Student: The target is a DUF1870 domain-containing protein from Enterobacterales.

Target sequence: MTNKELKALRQILALECSEAAEHIGQVTTRTWQRWEDGSRAVPDDVANEITDFATLRDNMTEDRFEEFRRKGERITLNFYMTVDEFEKATGKRNVVMWKITNSVAGECLSAGIANLI

Starting nanobody: QLQLVESGGGLVQAGGSMRLSCAASGTIRVFPMGWHRQAPGKQRELVARIIVSITDYDDSVKGRFTISRDNTKNTVYLQMNSLKVEDTAVYYCAAQTGDDFPDPNPYYYWGQGTQVTVSS

The predicted pose of the binder on its target:
Amino acid sequence: MTNKELKALRQILALECSEAAEHIGQVTTRTWQRWEDGSRAVPDDVANEITDFATLRDNMTEDRFEEFRRKGERITLNFYMTVDEFEKATGKRNVVMWKITNSVAGECLSAGIANLI
Amino acid sequence: QLQLVESGGGLVQAGGSMRLSCAASGTIRVFPMGWHRQAPGKQRELVARIIVSITDYDDSVKGRFTISRDNTKNTVYLQMNSLKVEDTAVYYCAAQTGDDFPDPNPYYYWGQGTQVTVSS
């Protein structure tokens, strides 16, 4: 995995560098930034993990497009402004899932298949 | 359709350990996976869940139970340590379609369950 690919996957997941460093890399934000700027090679375990989260995001998006096709009308998706809002709605404090949920919601909005609330 | 088969249950003394396995008929790599349990006369409750690398546990089992997965074997494990009589239940493996955000039609694949009995 290249430094540009790591950065692109982090951005698709809507993760800040600090969030990806903590929850995926289990490293400091500075170490994560060195992987993204190319001054340090991306570890294979980090590459595999962020790829798995990206695949999960893709599955979630596909599920929303199938819901749209089944209903024949725009679907309504939650967009959470804070992790506290996400936790209140879902019962779980999970930063990565919060950001992935919002990322999927944003893509569905852009594709014209969803309204956000 | 994904099929899940639990194994490893049985009788164990309180304070003992046991490892449950859940073999899947297909890839489970990115599915949210979980263990649920149902005690006699009670509702099925979530015990542990794993989403990629993120684990979550019911408060009653934190520090005692560990969920893990082996994607090369399409298998999820529940390591249960320091077992208590109140852990006695049928344990079910589950795979969830969708995720933690609200979904009006969540889909679950369930195993048939494995009995765990903890004697004092």

Tutor: Every structure and binding outcome here is a computational prediction, not a measurement.

Student: Numbering sequentially along each chain, the first mutation is V52I. The binder's Val52, in CDR2, rests against the target's Asp52 and Phe53. What does isoleucine do?

Tutor: It is predicted to be tolerated, with no clear gain, so the starting design remains the incumbent. Ile52 keeps both contacts and also reaches the target's Leu56, which apparently adds little.

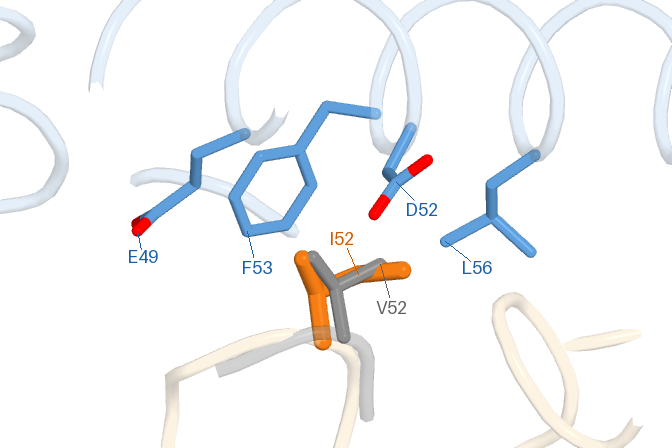
V52I, with the old side chain gray, the new one orange, and target residues Glu49, Asp52, Phe53 and Leu56 blue. These views use one predicted model apiece and draw its polar contacts as dashes; a bond that most other predictions lack is treated as absent in the text.

Student: What about Y107F? Tyr107, in CDR3, makes no lasting contact with the target.

Tutor: The variant matches the incumbent in silico and is not kept. Phe107 makes no lasting contact either, so the lost hydroxyl probably has no role at the interface.

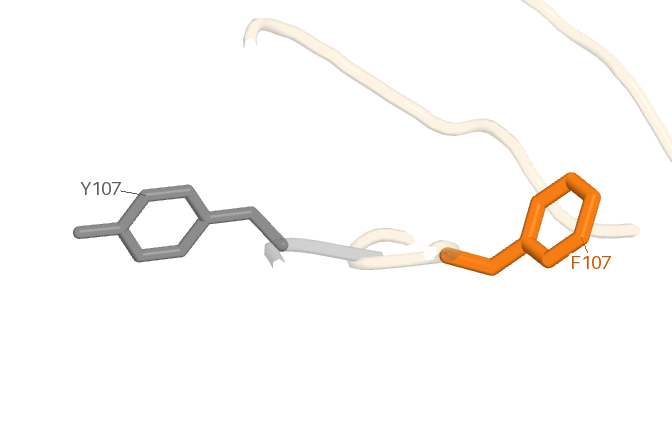
Y107F, with the old binder overlaid on the new pose and no target residue near enough to draw.

Student: In CDR1, Val30 sits against the target's Asp52, Thr55 and Leu56. How does V30Y fare?

Tutor: It underperforms in silico, so valine stays. The variant cannot be placed reliably on the target, leaving its contacts unknown. A compact side chain may fit this helix surface better than a large ring.

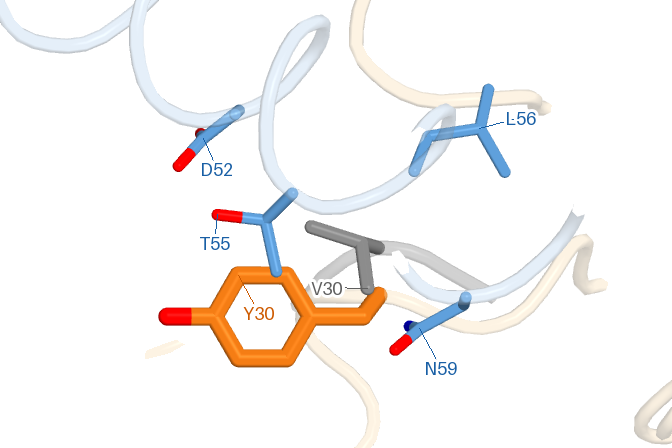
V30Y beside target residues Asp52, Thr55, Leu56 and Asn59.

Student: Y107D puts a charge in place of the binder's Tyr107, which has no regular partner. Does that matter?

Tutor: The predicted effect is neutral, and the incumbent stands. Asp107 finds no regular partner either. Elsewhere, the binder's Phe101 picks up the target's Val104, without evident benefit.

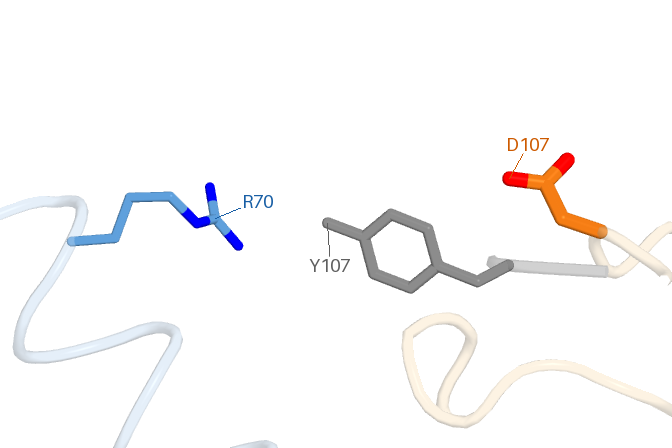
Y107D with target residue Arg70.

Student: Ile51, in CDR2, only grazes the target's Phe53, Leu56 and Met97. What happens with I51Y?

Tutor: It is predicted to impair binding and is dropped. No dependable bound arrangement emerges. One possibility is that, despite its light contacts, isoleucine occupies a space too tight for tyrosine.

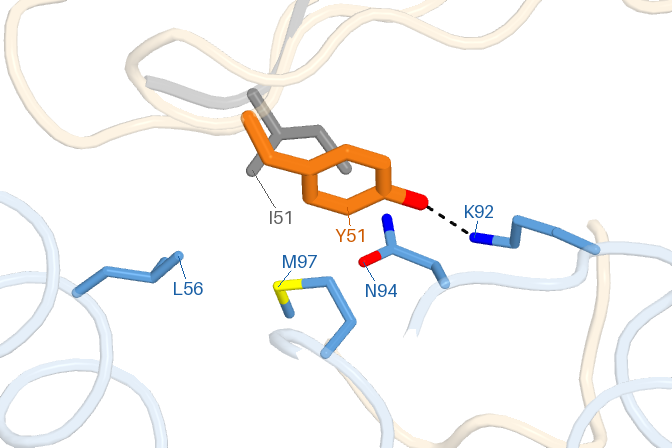
I51Y with target residues Leu56, Lys92, Asn94 and Met97.

Student: And D100Y? Asp100, in CDR3, has no consistent contact with the target.

Tutor: This one performs on a par with the incumbent in silico, so aspartate stays. Tyr100 meets the target's Met60, and the binder's Phe101 gains the target's Leu77 and Val104. The added nonpolar contact does not translate into a better design.

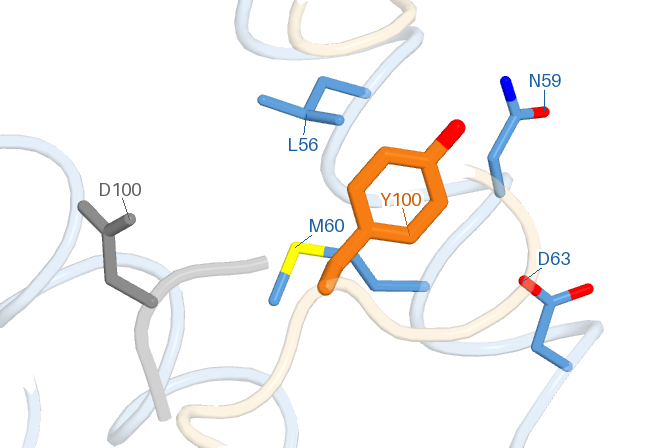
D100Y, with the old binder overlaid on the new pose, near target residues Leu56, Asn59, Met60 and Asp63.

Student: Its CDR3 neighbor Asp99 lies against the target's Met60. What does D99Y do?

Tutor: It is predicted to improve binding, and the variant becomes the incumbent. Tyr99 lies along the target's Leu56, Asn59 and Met60, with a hydrogen bond to Asn59 and a backbone hydrogen bond to Asp63. Tyrosine probably suits this partly nonpolar helix face because it covers the surface and still forms hydrogen bonds, whereas a carboxylate is costly to take out of water.

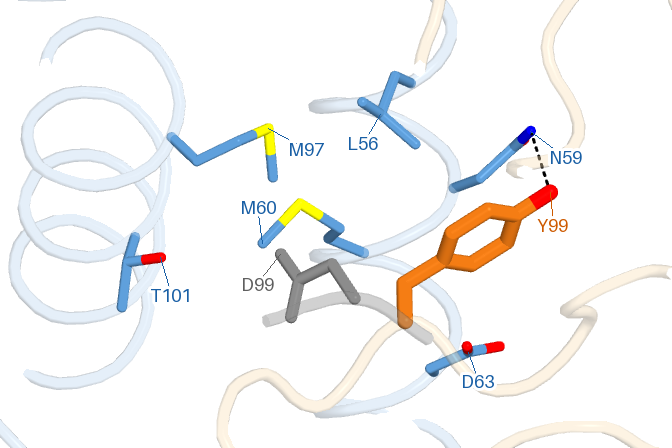
D99Y among target residues including Leu56, Asn59, Met60 and Asp63.

Student: With Tyr99 in place, the binder's Val52 still touches the target's Asp52 and Phe53. How does V52I compare now?

Tutor: It makes no appreciable difference in silico, and valine is retained. Ile52 again extends to the target's Leu56, so the site seems to accept either branched residue.

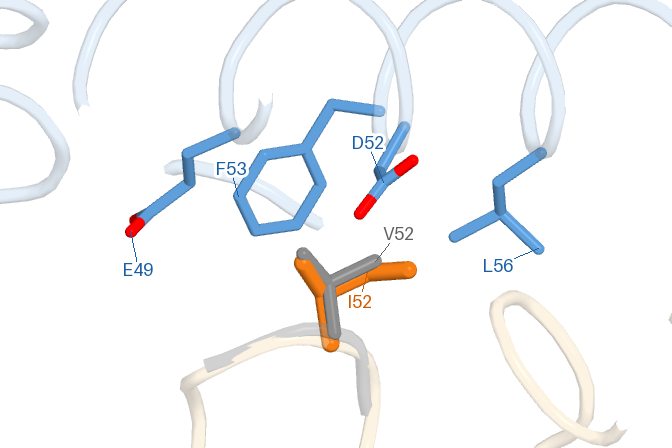
V52I in the Tyr99 background, with target residues Glu49, Asp52, Phe53 and Leu56.

Student: And I51Y in this background, where the binder's Ile51 brushes the target's Phe53, Leu56 and Met97?

Tutor: It underperforms the incumbent by a wide margin in silico and is discarded. Its placement is again uncertain, which suggests that Tyr99 cannot make up for a ring at this position.

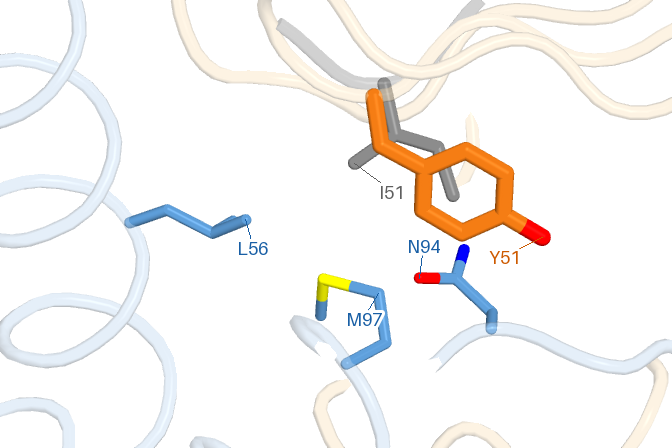
I51Y in the Tyr99 background, with target residues Leu56, Asn94 and Met97.

Student: V52K brings a positive charge to where the binder's Val52 meets the target's Asp52 and Phe53. What is the result?

Tutor: It is predicted to be severely damaging, so the incumbent holds. There is no trustworthy pose to inspect. Despite the acidic residues nearby, this position likely needs nonpolar packing against the target's Phe53, which a long, charged lysine supplies poorly.

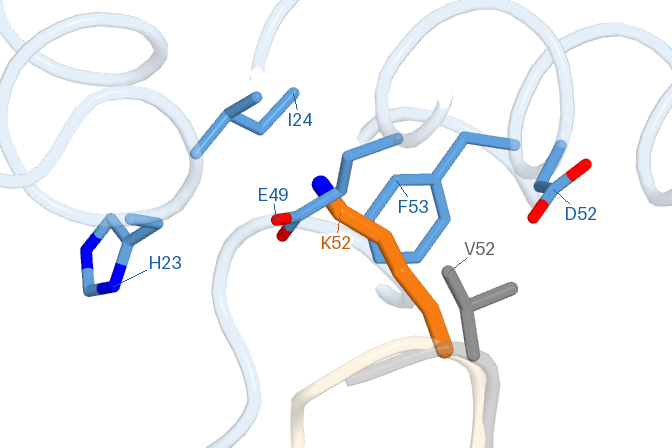
V52K, overlaid on the earlier design's pose, with target residues His23, Ile24, Glu49, Asp52 and Phe53.

Student: What about I51F, replacing the CDR2 isoleucine that skims the target's Phe53, Leu56 and Met97?

Tutor: Phenylalanine is predicted to impair binding greatly, and Ile51 stays. The complex is poorly defined here too. Since both aromatic residues fare badly, the likely problem is the ring's bulk or shape, rather than tyrosine's hydroxyl.

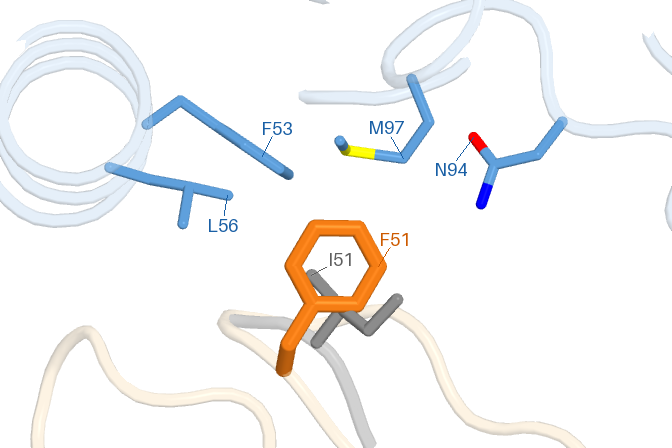
I51F with target residues Phe53, Leu56, Asn94 and Met97.

Student: The binder's Asp56, in CDR2, leans on the target's Lys92. How does D56I turn out?

Tutor: The variant heavily underperforms in silico and is set aside. Without a reliable pose, the reason is an inference: aspartate can complement the positive charge of that loop lysine, and isoleucine cannot.

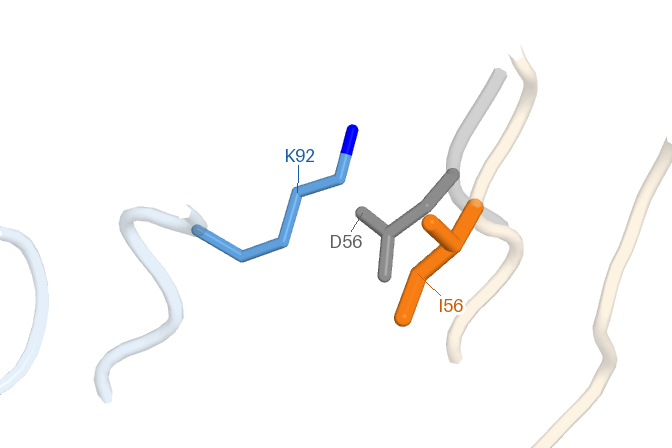
D56I beside target residue Lys92.

Student: Ile54, also in CDR2, contacts the target's Phe53, Asn94 and Val96. What comes of I54Q?

Tutor: It is predicted to be tolerated, but does not displace the incumbent. Gln54 keeps the target's Phe53 and trades the other contacts for a hydrogen bond to the backbone of His23. The target's Arg64 gains a backbone hydrogen bond with the binder's Tyr99 and loses its packing with the binder's Asp100. These exchanges may roughly cancel.

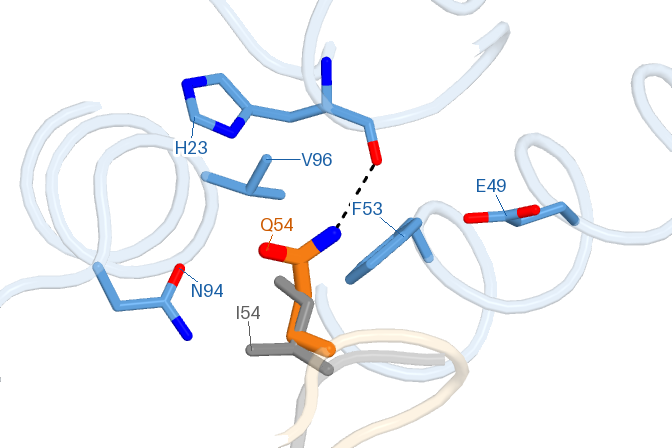
I54Q with target residues His23, Glu49, Phe53, Asn94 and Val96.

Student: Phe31, in CDR1, has no persistent contact with the target. What does F31R do?

Tutor: It strongly outperforms the incumbent in silico, so F31R/D99Y takes over. Arg31 has no persistent contact either. Elsewhere, the binder's Val30 and Val52 gain contact with the target's Leu56, while the binder's Asp100 loses its packing against the target's Arg64 and nears the like-charged Asp63. These mixed shifts do not explain so large a gain. Arginine might suit an exposed position facing an acidic surface, but that is conjecture.

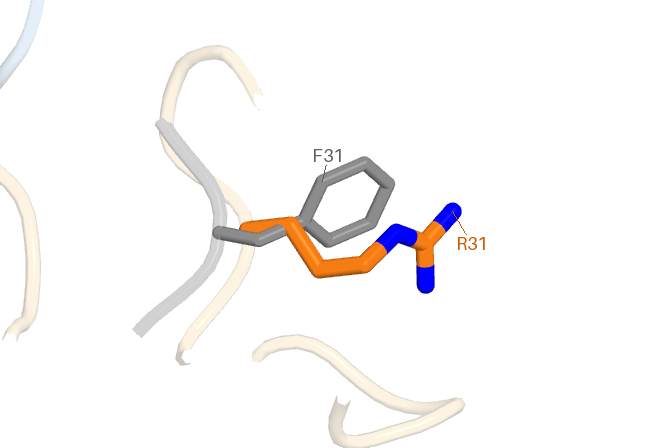
F31R, with no target residue near enough to draw.

Student: In CDR3, Pro102 touches the target's Thr90. What about P102L?

Tutor: It is predicted to be advantageous and joins the incumbent. Leu102 keeps the target's Thr90 and adds Phe86, plausibly because a longer nonpolar side chain can reach that ring. Removing proline may also let the loop settle differently: the binder's Phe101 moves from the target's Phe86 to Leu56, and the binder's Asp100 leaves the target's Asp63. In CDR2, Ile54 gains the target's Val96, Asp56 loses its packing against the target's Lys92, and Arg49 nears that like-charged lysine.

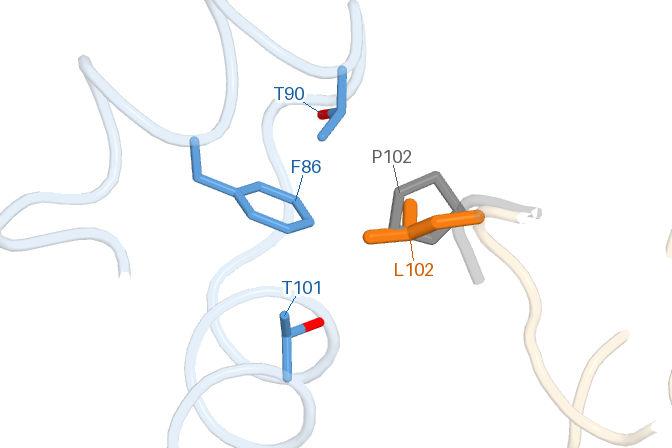
P102L with target residues Phe86, Thr90 and Thr101.

Student: How does V30W fare, with the binder's Val30 resting on the target's Asp52, Thr55 and Leu56?

Tutor: It is predicted to impair binding and is not kept. Trp30 still touches the target's Asp52 and Thr55 and adds a hydrogen bond to Asp52, but loses Leu56. As with tyrosine, a large ring seems to fit less well than valine.

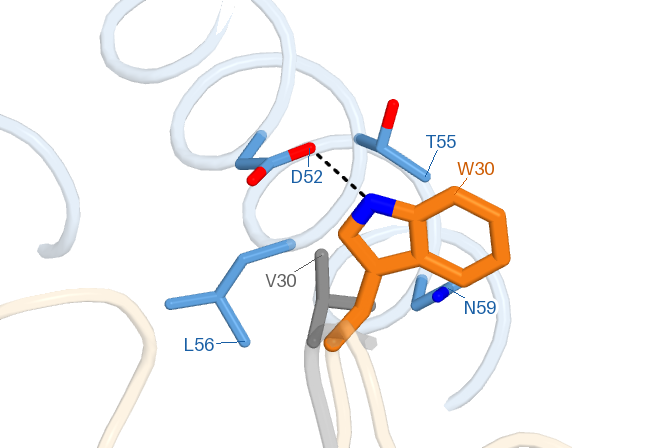
V30W beside target residues Asp52, Thr55, Leu56 and Asn59.

Student: Which design comes out best overall?

Tutor: F31R/D99Y/P102L, which far outperforms the starting nanobody in silico and has a confidently predicted interface.

Its sequence: QLQLVESGGGLVQAGGSMRLSCAASGTIRVRPMGWHRQAPGKQRELVARIIVSITDYDDSVKGRFTISRDNTKNTVYLQMNSLKVEDTAVYYCAAQTGYDFLDPNPYYYWGQGTQVTVSS

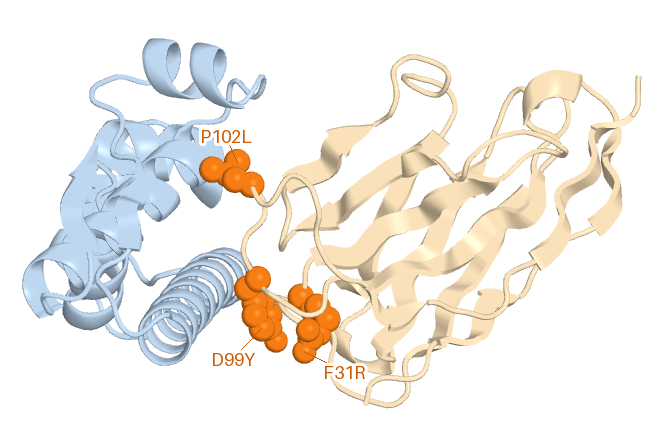
The final complex, with the target pale blue, the binder pale orange and the F31R/D99Y/P102L side chains as orange spheres.

Student: So what does this target want from a binder?

Tutor: The predictions favor nonpolar cover for its helices, with polar partners around the edge. In CDR3, that means Tyr99 along the target's Leu56, Asn59 and Met60, and Leu102 against its Phe86 and Thr90. The binder's Phe101, never varied, covers the target's Leu56, Met60, Met97 and Ile100.

Around the target's Phe53 and Leu56, they favor compact, branched binder residues: valine at 30, isoleucine at 51, and either at 52. Position 54 accepts isoleucine or glutamine.

In the modelled complex, salt bridges join the binder's Arg29, Asp56 and Asp100 to the target's Asp52, Lys92 and Arg64, respectively, and the binder's Ser53 hydrogen-bonds to the target's Glu49. Of these binder residues, only Asp56 has a variant supporting its importance. Arginine is strongly favored over phenylalanine at binder position 31, even without a direct contact.

On the binder, the predictions argue against aromatic rings at 30 and 51, lysine at 52, and a nonpolar residue such as isoleucine in place of Asp56.